# Mutating a nanobody against ribonuclease VapC20

The starting design is a nanobody (VHH) that sits across helices and an adjoining loop of its target, ribonuclease VapC20.

Target: MKCVFADTSYYIALVNPDDCAHDKAARWLLGQTGRVKTTEYVLLEVGNSLSKVIDKPAFARLIDRIGTDPATEVIPASLDLFDAGCRLHRKRLDKDWSLTDCISFVVMRREGLKEALTADKHFEQAGFTKLL

Starting design: QVQLVESGGGLVQAGGSLRLSCAASGFTISGASTHWYRQAPGKEREWVAAISGSRGRTHYADSVKGRFTISRDNAKNTVYLQMNSLKPEDTAVYYCNVFDLLSPDGQINYWGQGTQVTVSA

In silico complex, binder last:
């Protein structure tokens, strides 16, 4: 049973039918047979991007769906992950990787995940396979 | 009552054309994404095309790009799939799916019953 990492761009694509990656994200979800891991840092980033009044109900519904989905695990925020992400961010001054990306890469390496639901090229630069 | 009905399938010779319709009632399609899928006997369901969002962004599978055109008529609450230059490998049951994961009234994930398309050599 395959487990993949879900990045911010996957959730943004799901909630917005006008997103250029929406159709790929929807197709993956409709055909899902495996598990998904994400982080509270990813969800924080999603929530921040859905901050306009018109977008807030969409984030609330997304969080409710994630909370009731037995196939999705949300890894909690922790000092360990934040510190590890900051160390990677500092180490790779040659890359435009956000802190959230760095935390996600730490999680993926620790969990042995190879594939990510993301449209972000930075995941490929970090050695992972993009599914969107 | 929610209903999603495909129509327009049939038997056609290779090189011919068909226009499929996917008519929705009980909900509005203009802000959602509508997908066409197809399934040939003994094969997995295959994604064909999509029209998504209020702007009507379109995407196509490589196997149909240039031959099929998806369009939407919001006044008729209907999505169309114009299929030109049909090939025997296009033979399948075609299904319409309307998807809006985060609708205010809950998840929209509706499928039609399917319409048969048969392309003879």

The binder's CDR1 and CDR2 hydrogen-bond to a polar patch formed by target Asp18, His22 and Asp23. CDR3 covers a more hydrophobic surface that includes target Leu14, Val15 and Leu29, and reaches Arg61 and Arg65. Numbering is sequential along each chain and follows no antibody scheme. All structures and binding outcomes here are computed predictions, not measurements. Each step modifies the best design so far, called the reference.

## 1. p.Arg57Leu

In CDR2, Arg57 hydrogen-bonds to the backbone of target Asp18 and rests against Cys20. With p.Arg57Leu, the binder is predicted to grip the target about as well, and the reference is unchanged. Leucine lies against Asp18 while binder Arg55 picks up the backbone bond, which may offset the loss.

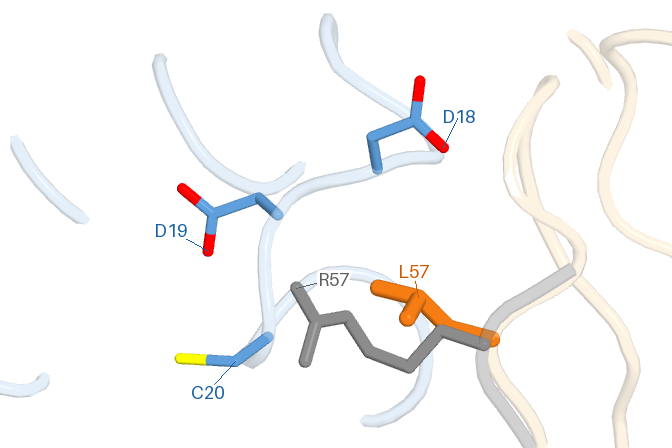
The p.Arg57Leu site, with the old side chain gray, the new one orange, and target Asp18, Asp19 and Cys20 blue. The close-ups each come from a single predicted structure, whose polar contacts are dashed; the discussion ignores those that don't recur across predictions.

## 2. p.Arg57Phe

The same arginine, in contact with target Asp18 and Cys20, becomes phenylalanine. This makes for a worse predicted binder and is dropped. No reliable pose emerges, but a rigid ring may fit this loop less readily than leucine or arginine.

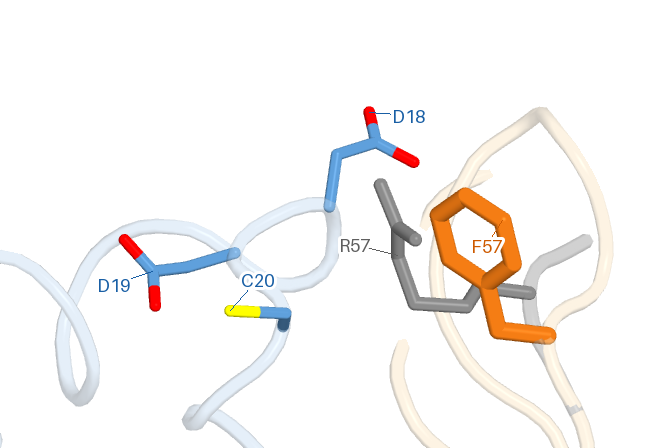
The p.Arg57Phe site beside target Asp18, Asp19 and Cys20.

## 3. p.Ser52Asp

Ser52 in CDR2 hydrogen-bonds to target Asp23. Versus the reference, p.Ser52Asp is expected to bind worse, so serine stays. The new contacts are uncertain, although a carboxylate so near Asp23 would plausibly be repelled.

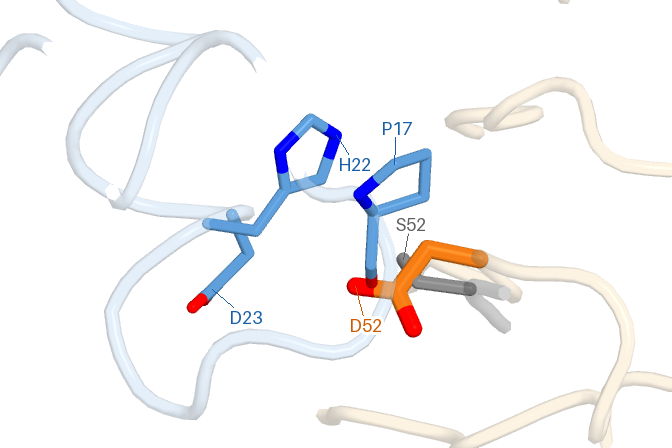
The p.Ser52Asp site with target Pro17, His22 and Asp23.

## 4. p.Leu102Phe

Leu102 in CDR3 touches target Val15 and Ala58, and its backbone bonds to Arg61. The p.Leu102Phe mutation greatly boosts predicted affinity and enters the reference. The ring contacts target Leu14, Val15, Arg61, Leu62 and Arg65. Broader coverage of this nonpolar patch probably outweighs the loss of binder Gln107's hydrogen bond to Arg65.

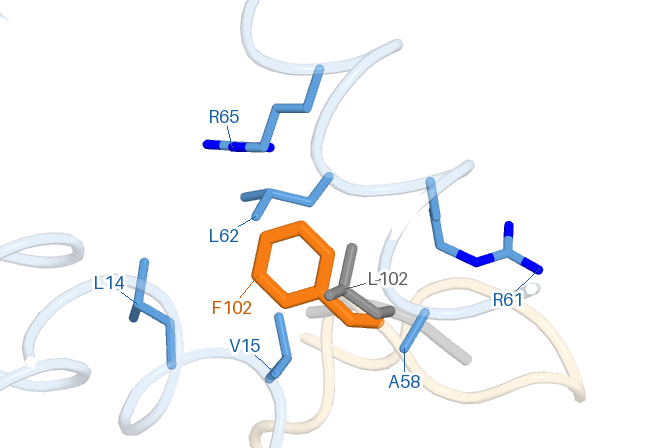
The p.Leu102Phe site among target Leu14, Val15, Ala58, Arg61, Leu62 and Arg65.

## 5. p.Arg55Pro + p.Phe99Tyr

The backbone of Arg55 in CDR2 bonds to target Asp18, while Phe99 in CDR3 lies against target Leu14, His22, Ala26, Leu29 and Leu30. The p.Arg55Pro + p.Phe99Tyr variant is computed to be much the weaker binder and is discarded. It cannot be placed with confidence. Proline may strain the loop, or the tyrosine hydroxyl may be costly to bury, but their effects cannot be separated.

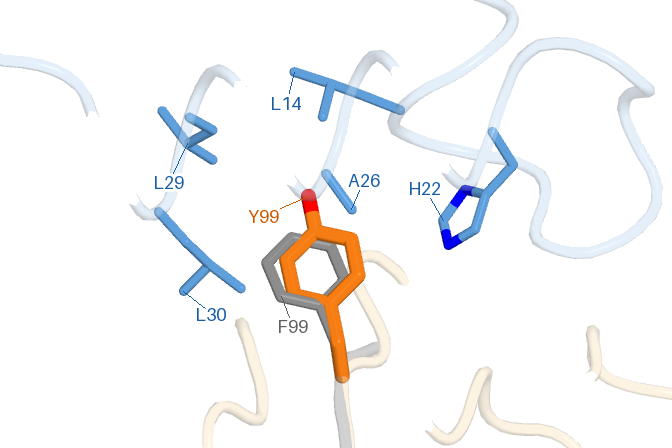
The p.Phe99Tyr site, laid onto the earlier design's pose, with target Leu14, His22, Ala26, Leu29 and Leu30.

## 6. p.Arg55Phe

Binder Arg55, whose backbone bonds to target Asp18, now changes alone. Against the target, p.Arg55Phe makes for a far worse predicted binder and is not kept. There is no dependable pose, and the earlier backbone contact does not explain why the side chain matters so much.

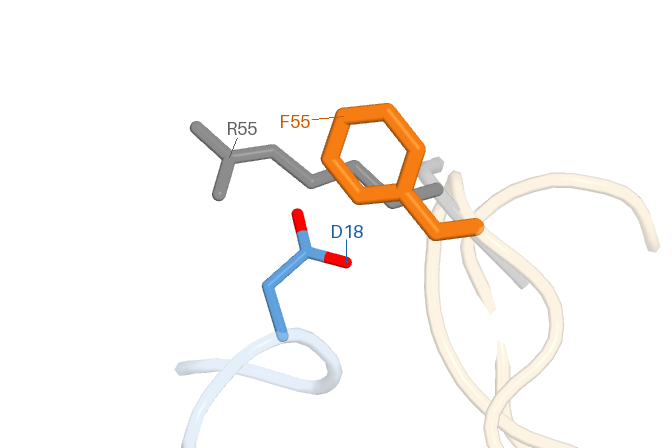
The p.Arg55Phe site near target Asp18.

## 7. p.Ser52Asn

Asparagine replaces binder Ser52, a hydrogen-bond partner of target Asp23. The variant is predicted to bind worse than the reference and is set aside. Asn52 leans on target His22 without making that bond, and binder Ala50 loses contact with Asp23 as binder His59 gains packing there. Since aspartate also fares worse, serine's small size probably matters.

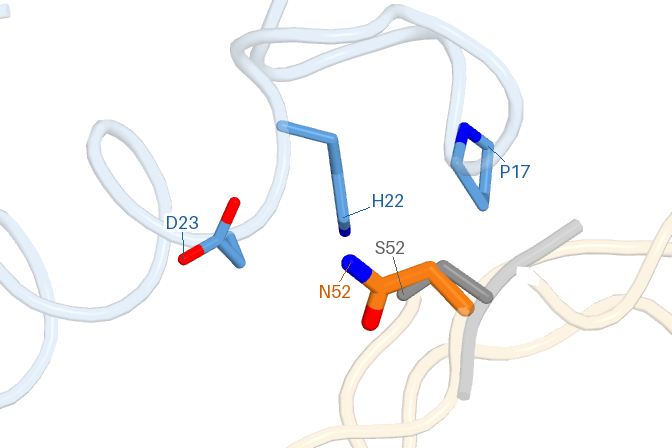
The p.Ser52Asn site with target Pro17, His22 and Asp23.

## 8. p.Gly53Asn

Gly53 in CDR2 only grazes target Pro17 and Asp18. The p.Gly53Asn mutation severely compromises predicted affinity, so glycine remains. The variant's placement is uncertain. A side chain may crowd the target loop or disfavor a backbone conformation open to glycine.

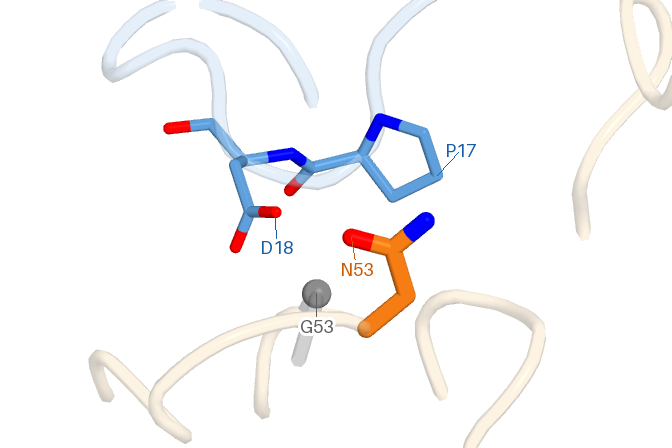
The p.Gly53Asn variant laid onto the earlier design's pose, beside target Pro17 and Asp18.

## 9. p.Leu101Asp

Leu101 in CDR3 rests against target Arg65. The p.Leu101Asp variant is expected to be the weaker binder and is not adopted. Aspartate forms a salt bridge with Arg65 and touches target Leu29, but nearby contacts shift: binder Phe99 leaves target His22, and binder Phe102 stops packing against Arg61. The salt bridge apparently does not repay placing a charge on a largely nonpolar surface.

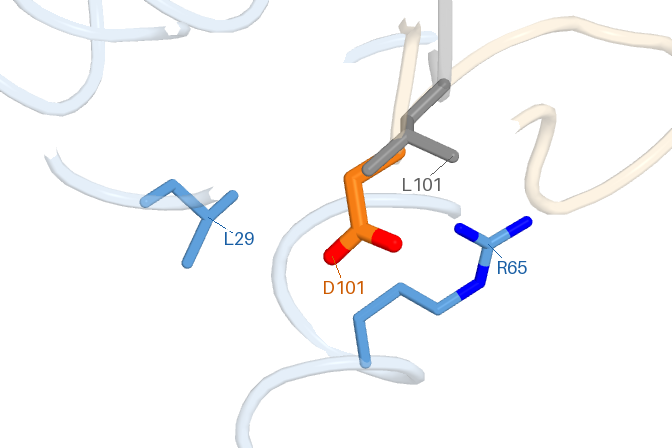
The p.Leu101Asp site with target Leu29 and Arg65.

## 10. p.Leu101Phe

The same leucine, still against target Arg65, becomes aromatic. With p.Leu101Phe, the binder is predicted to grip the target better and becomes the reference. Phe101 contacts target Leu14, Val15, Leu62 and Arg65, while binder Phe102 gives up Leu14 and Leu62 and gains Ala58. The adjacent rings seem to share the patch, which suits hydrophobic bulk better than charge.

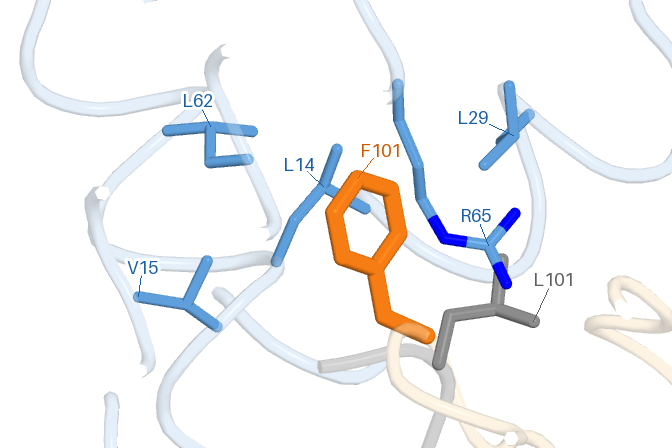
The p.Leu101Phe site among target Leu14, Val15, Leu29, Leu62 and Arg65.

## 11. p.Ile108Leu

Ile108 in CDR3 touches target Leu29 and Arg65. Here p.Ile108Leu makes for a better predicted binder and is carried forward. Leucine keeps both partners, and the backbone of binder Gly106 gains a hydrogen bond to Arg65. Moving the side-chain branch may let the loop settle more favorably.

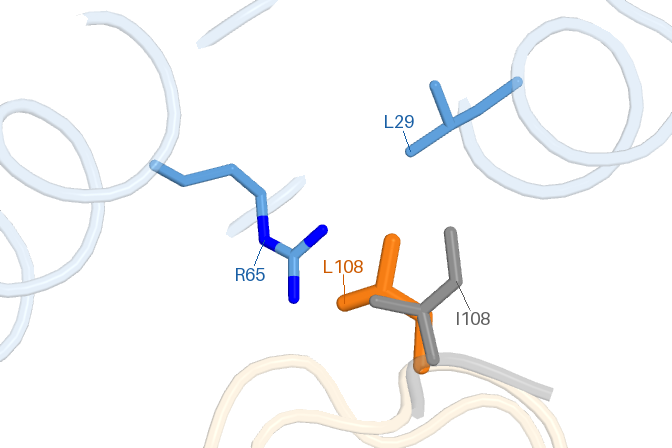
The p.Ile108Leu site with target Leu29 and Arg65.

## 12. p.Phe99Lys

Binder Phe99 now lies against target His22, Ala26 and Leu29. Versus the reference, p.Phe99Lys is computed to bind far worse, so the ring stays. No trustworthy pose results, but lysine would presumably sacrifice aromatic packing and bury a charge.

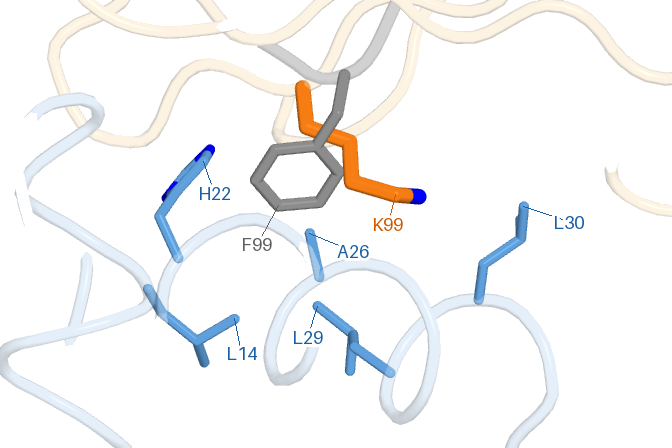
The p.Phe99Lys site among target Leu14, His22, Ala26, Leu29 and Leu30.

## 13. p.Ser33Met + p.Phe102Tyr

Ser33 in CDR1 touches target His22 and hydrogen-bonds to Asp23. Binder Phe102 touches target Ala58 and bonds through its backbone to Arg61. Together, p.Ser33Met + p.Phe102Tyr sharply compromise predicted affinity and are discarded. Methionine contacts His22 and Asp23 without hydrogen bonding, while tyrosine meets target Val15 and Ala58 and bonds to Asp55. Binder His35, Ala50 and Ser52 all lose contacts with Asp23. Disruption there is a plausible cause, though neither mutation is tested alone.

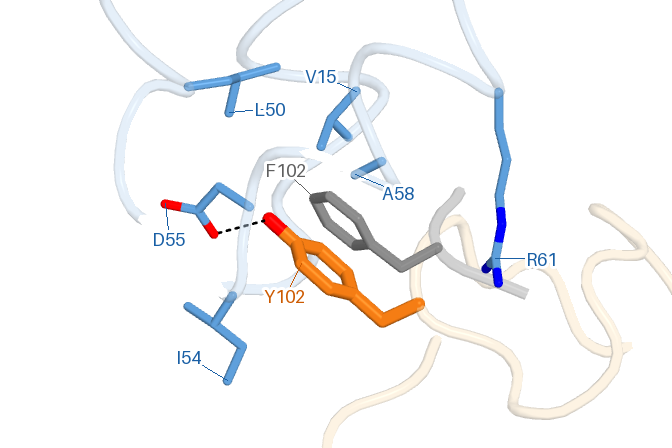
The p.Phe102Tyr site, with the old binder laid onto the new pose, near target Val15, Leu50, Ile54, Asp55, Ala58 and Arg61.

## 14. p.Arg55Lys + p.Gln107Ser

Binder Arg55 now only brushes target Asp18, and Gln107 in CDR3 has no persistent target contact. The p.Arg55Lys + p.Gln107Ser variant is predicted to be the stronger binder and becomes the reference. The new residues are just as peripheral, and binder Asn109 loses contact with target Leu30. The contacts do not explain the gain, and neither mutation can be credited alone.

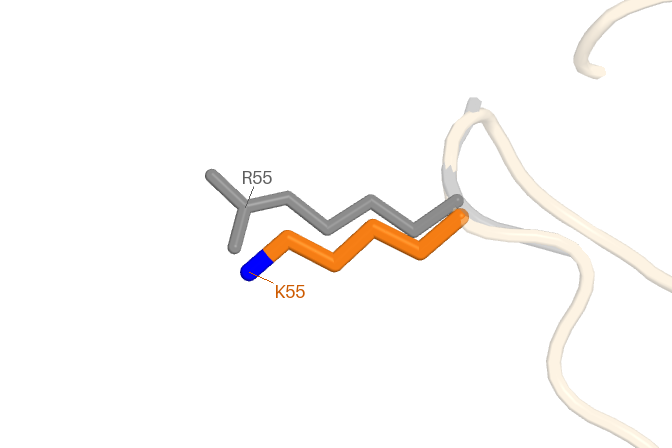
The p.Arg55Lys site, with no target residue close enough to draw.

## 15. p.Gly53Asp

Binder Gly53 still makes glancing contact with target Pro17 and Asp18. With p.Gly53Asp, the binder is predicted to grip the target far worse, and the reference stands. Aspartate presses on Pro17 and brings its negative charge close to Asp18. Repulsion may contribute, but neutral asparagine also fares badly, suggesting that a side chain is itself poorly tolerated.

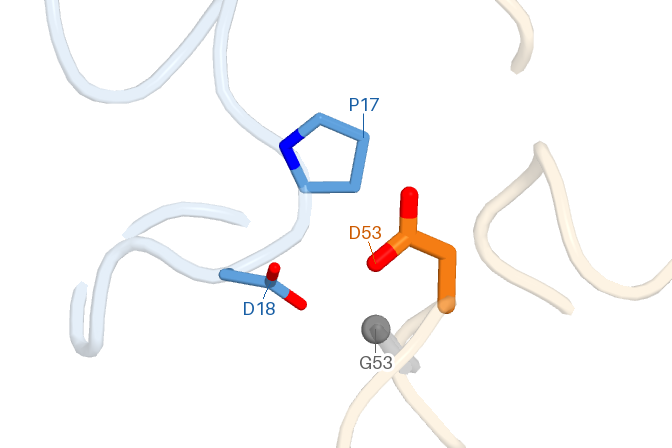
The p.Gly53Asp site beside target Pro17 and Asp18.

## Final design and target preferences

The best design, from step 14, carries p.Arg55Lys + p.Leu101Phe + p.Leu102Phe + p.Gln107Ser + p.Ile108Leu. It is predicted to bind far better than the starting design, and its interface is modelled with confidence.

Final design: QVQLVESGGGLVQAGGSLRLSCAASGFTISGASTHWYRQAPGKEREWVAAISGSKGRTHYADSVKGRFTISRDNAKNTVYLQMNSLKPEDTAVYYCNVFDFFSPDGSLNYWGQGTQVTVSA

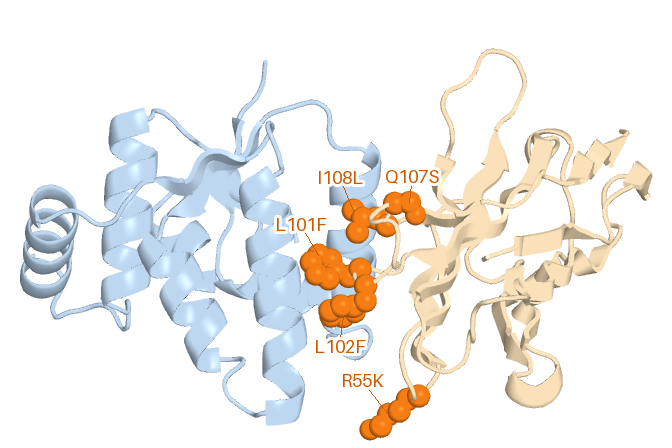
The final complex, with the target pale blue, the binder pale orange and the side chains that differ from the start as orange spheres.

The predictions favor a hydrophobic CDR3 on the target's helices. Phenylalanines at binder positions 99, 101 and 102 cover the surface around target Leu14, Val15, Leu29 and Leu62, supported by leucine at binder position 108 and backbone hydrogen bonds to target Arg61 and Arg65. Framework Tyr37, Trp47 and Trp111 add packing against target Arg27 and Leu30.

At the polar patch, they favor small binder residues: Ser33 and Ser52 join His59 in bonding to target Asp23, Ser54 bonds to target Asp18, and Gly53 leaves room for the target loop. Binder Arg57 holds that loop's backbone, although leucine is tolerated there, and position 55 does best in designs with a basic residue.

The predictions argue against charge at binder positions 99 and 101, larger residues at 52 and 53, phenylalanine at 55 and 57, and changes that disturb the hydrogen bonds to target Asp23.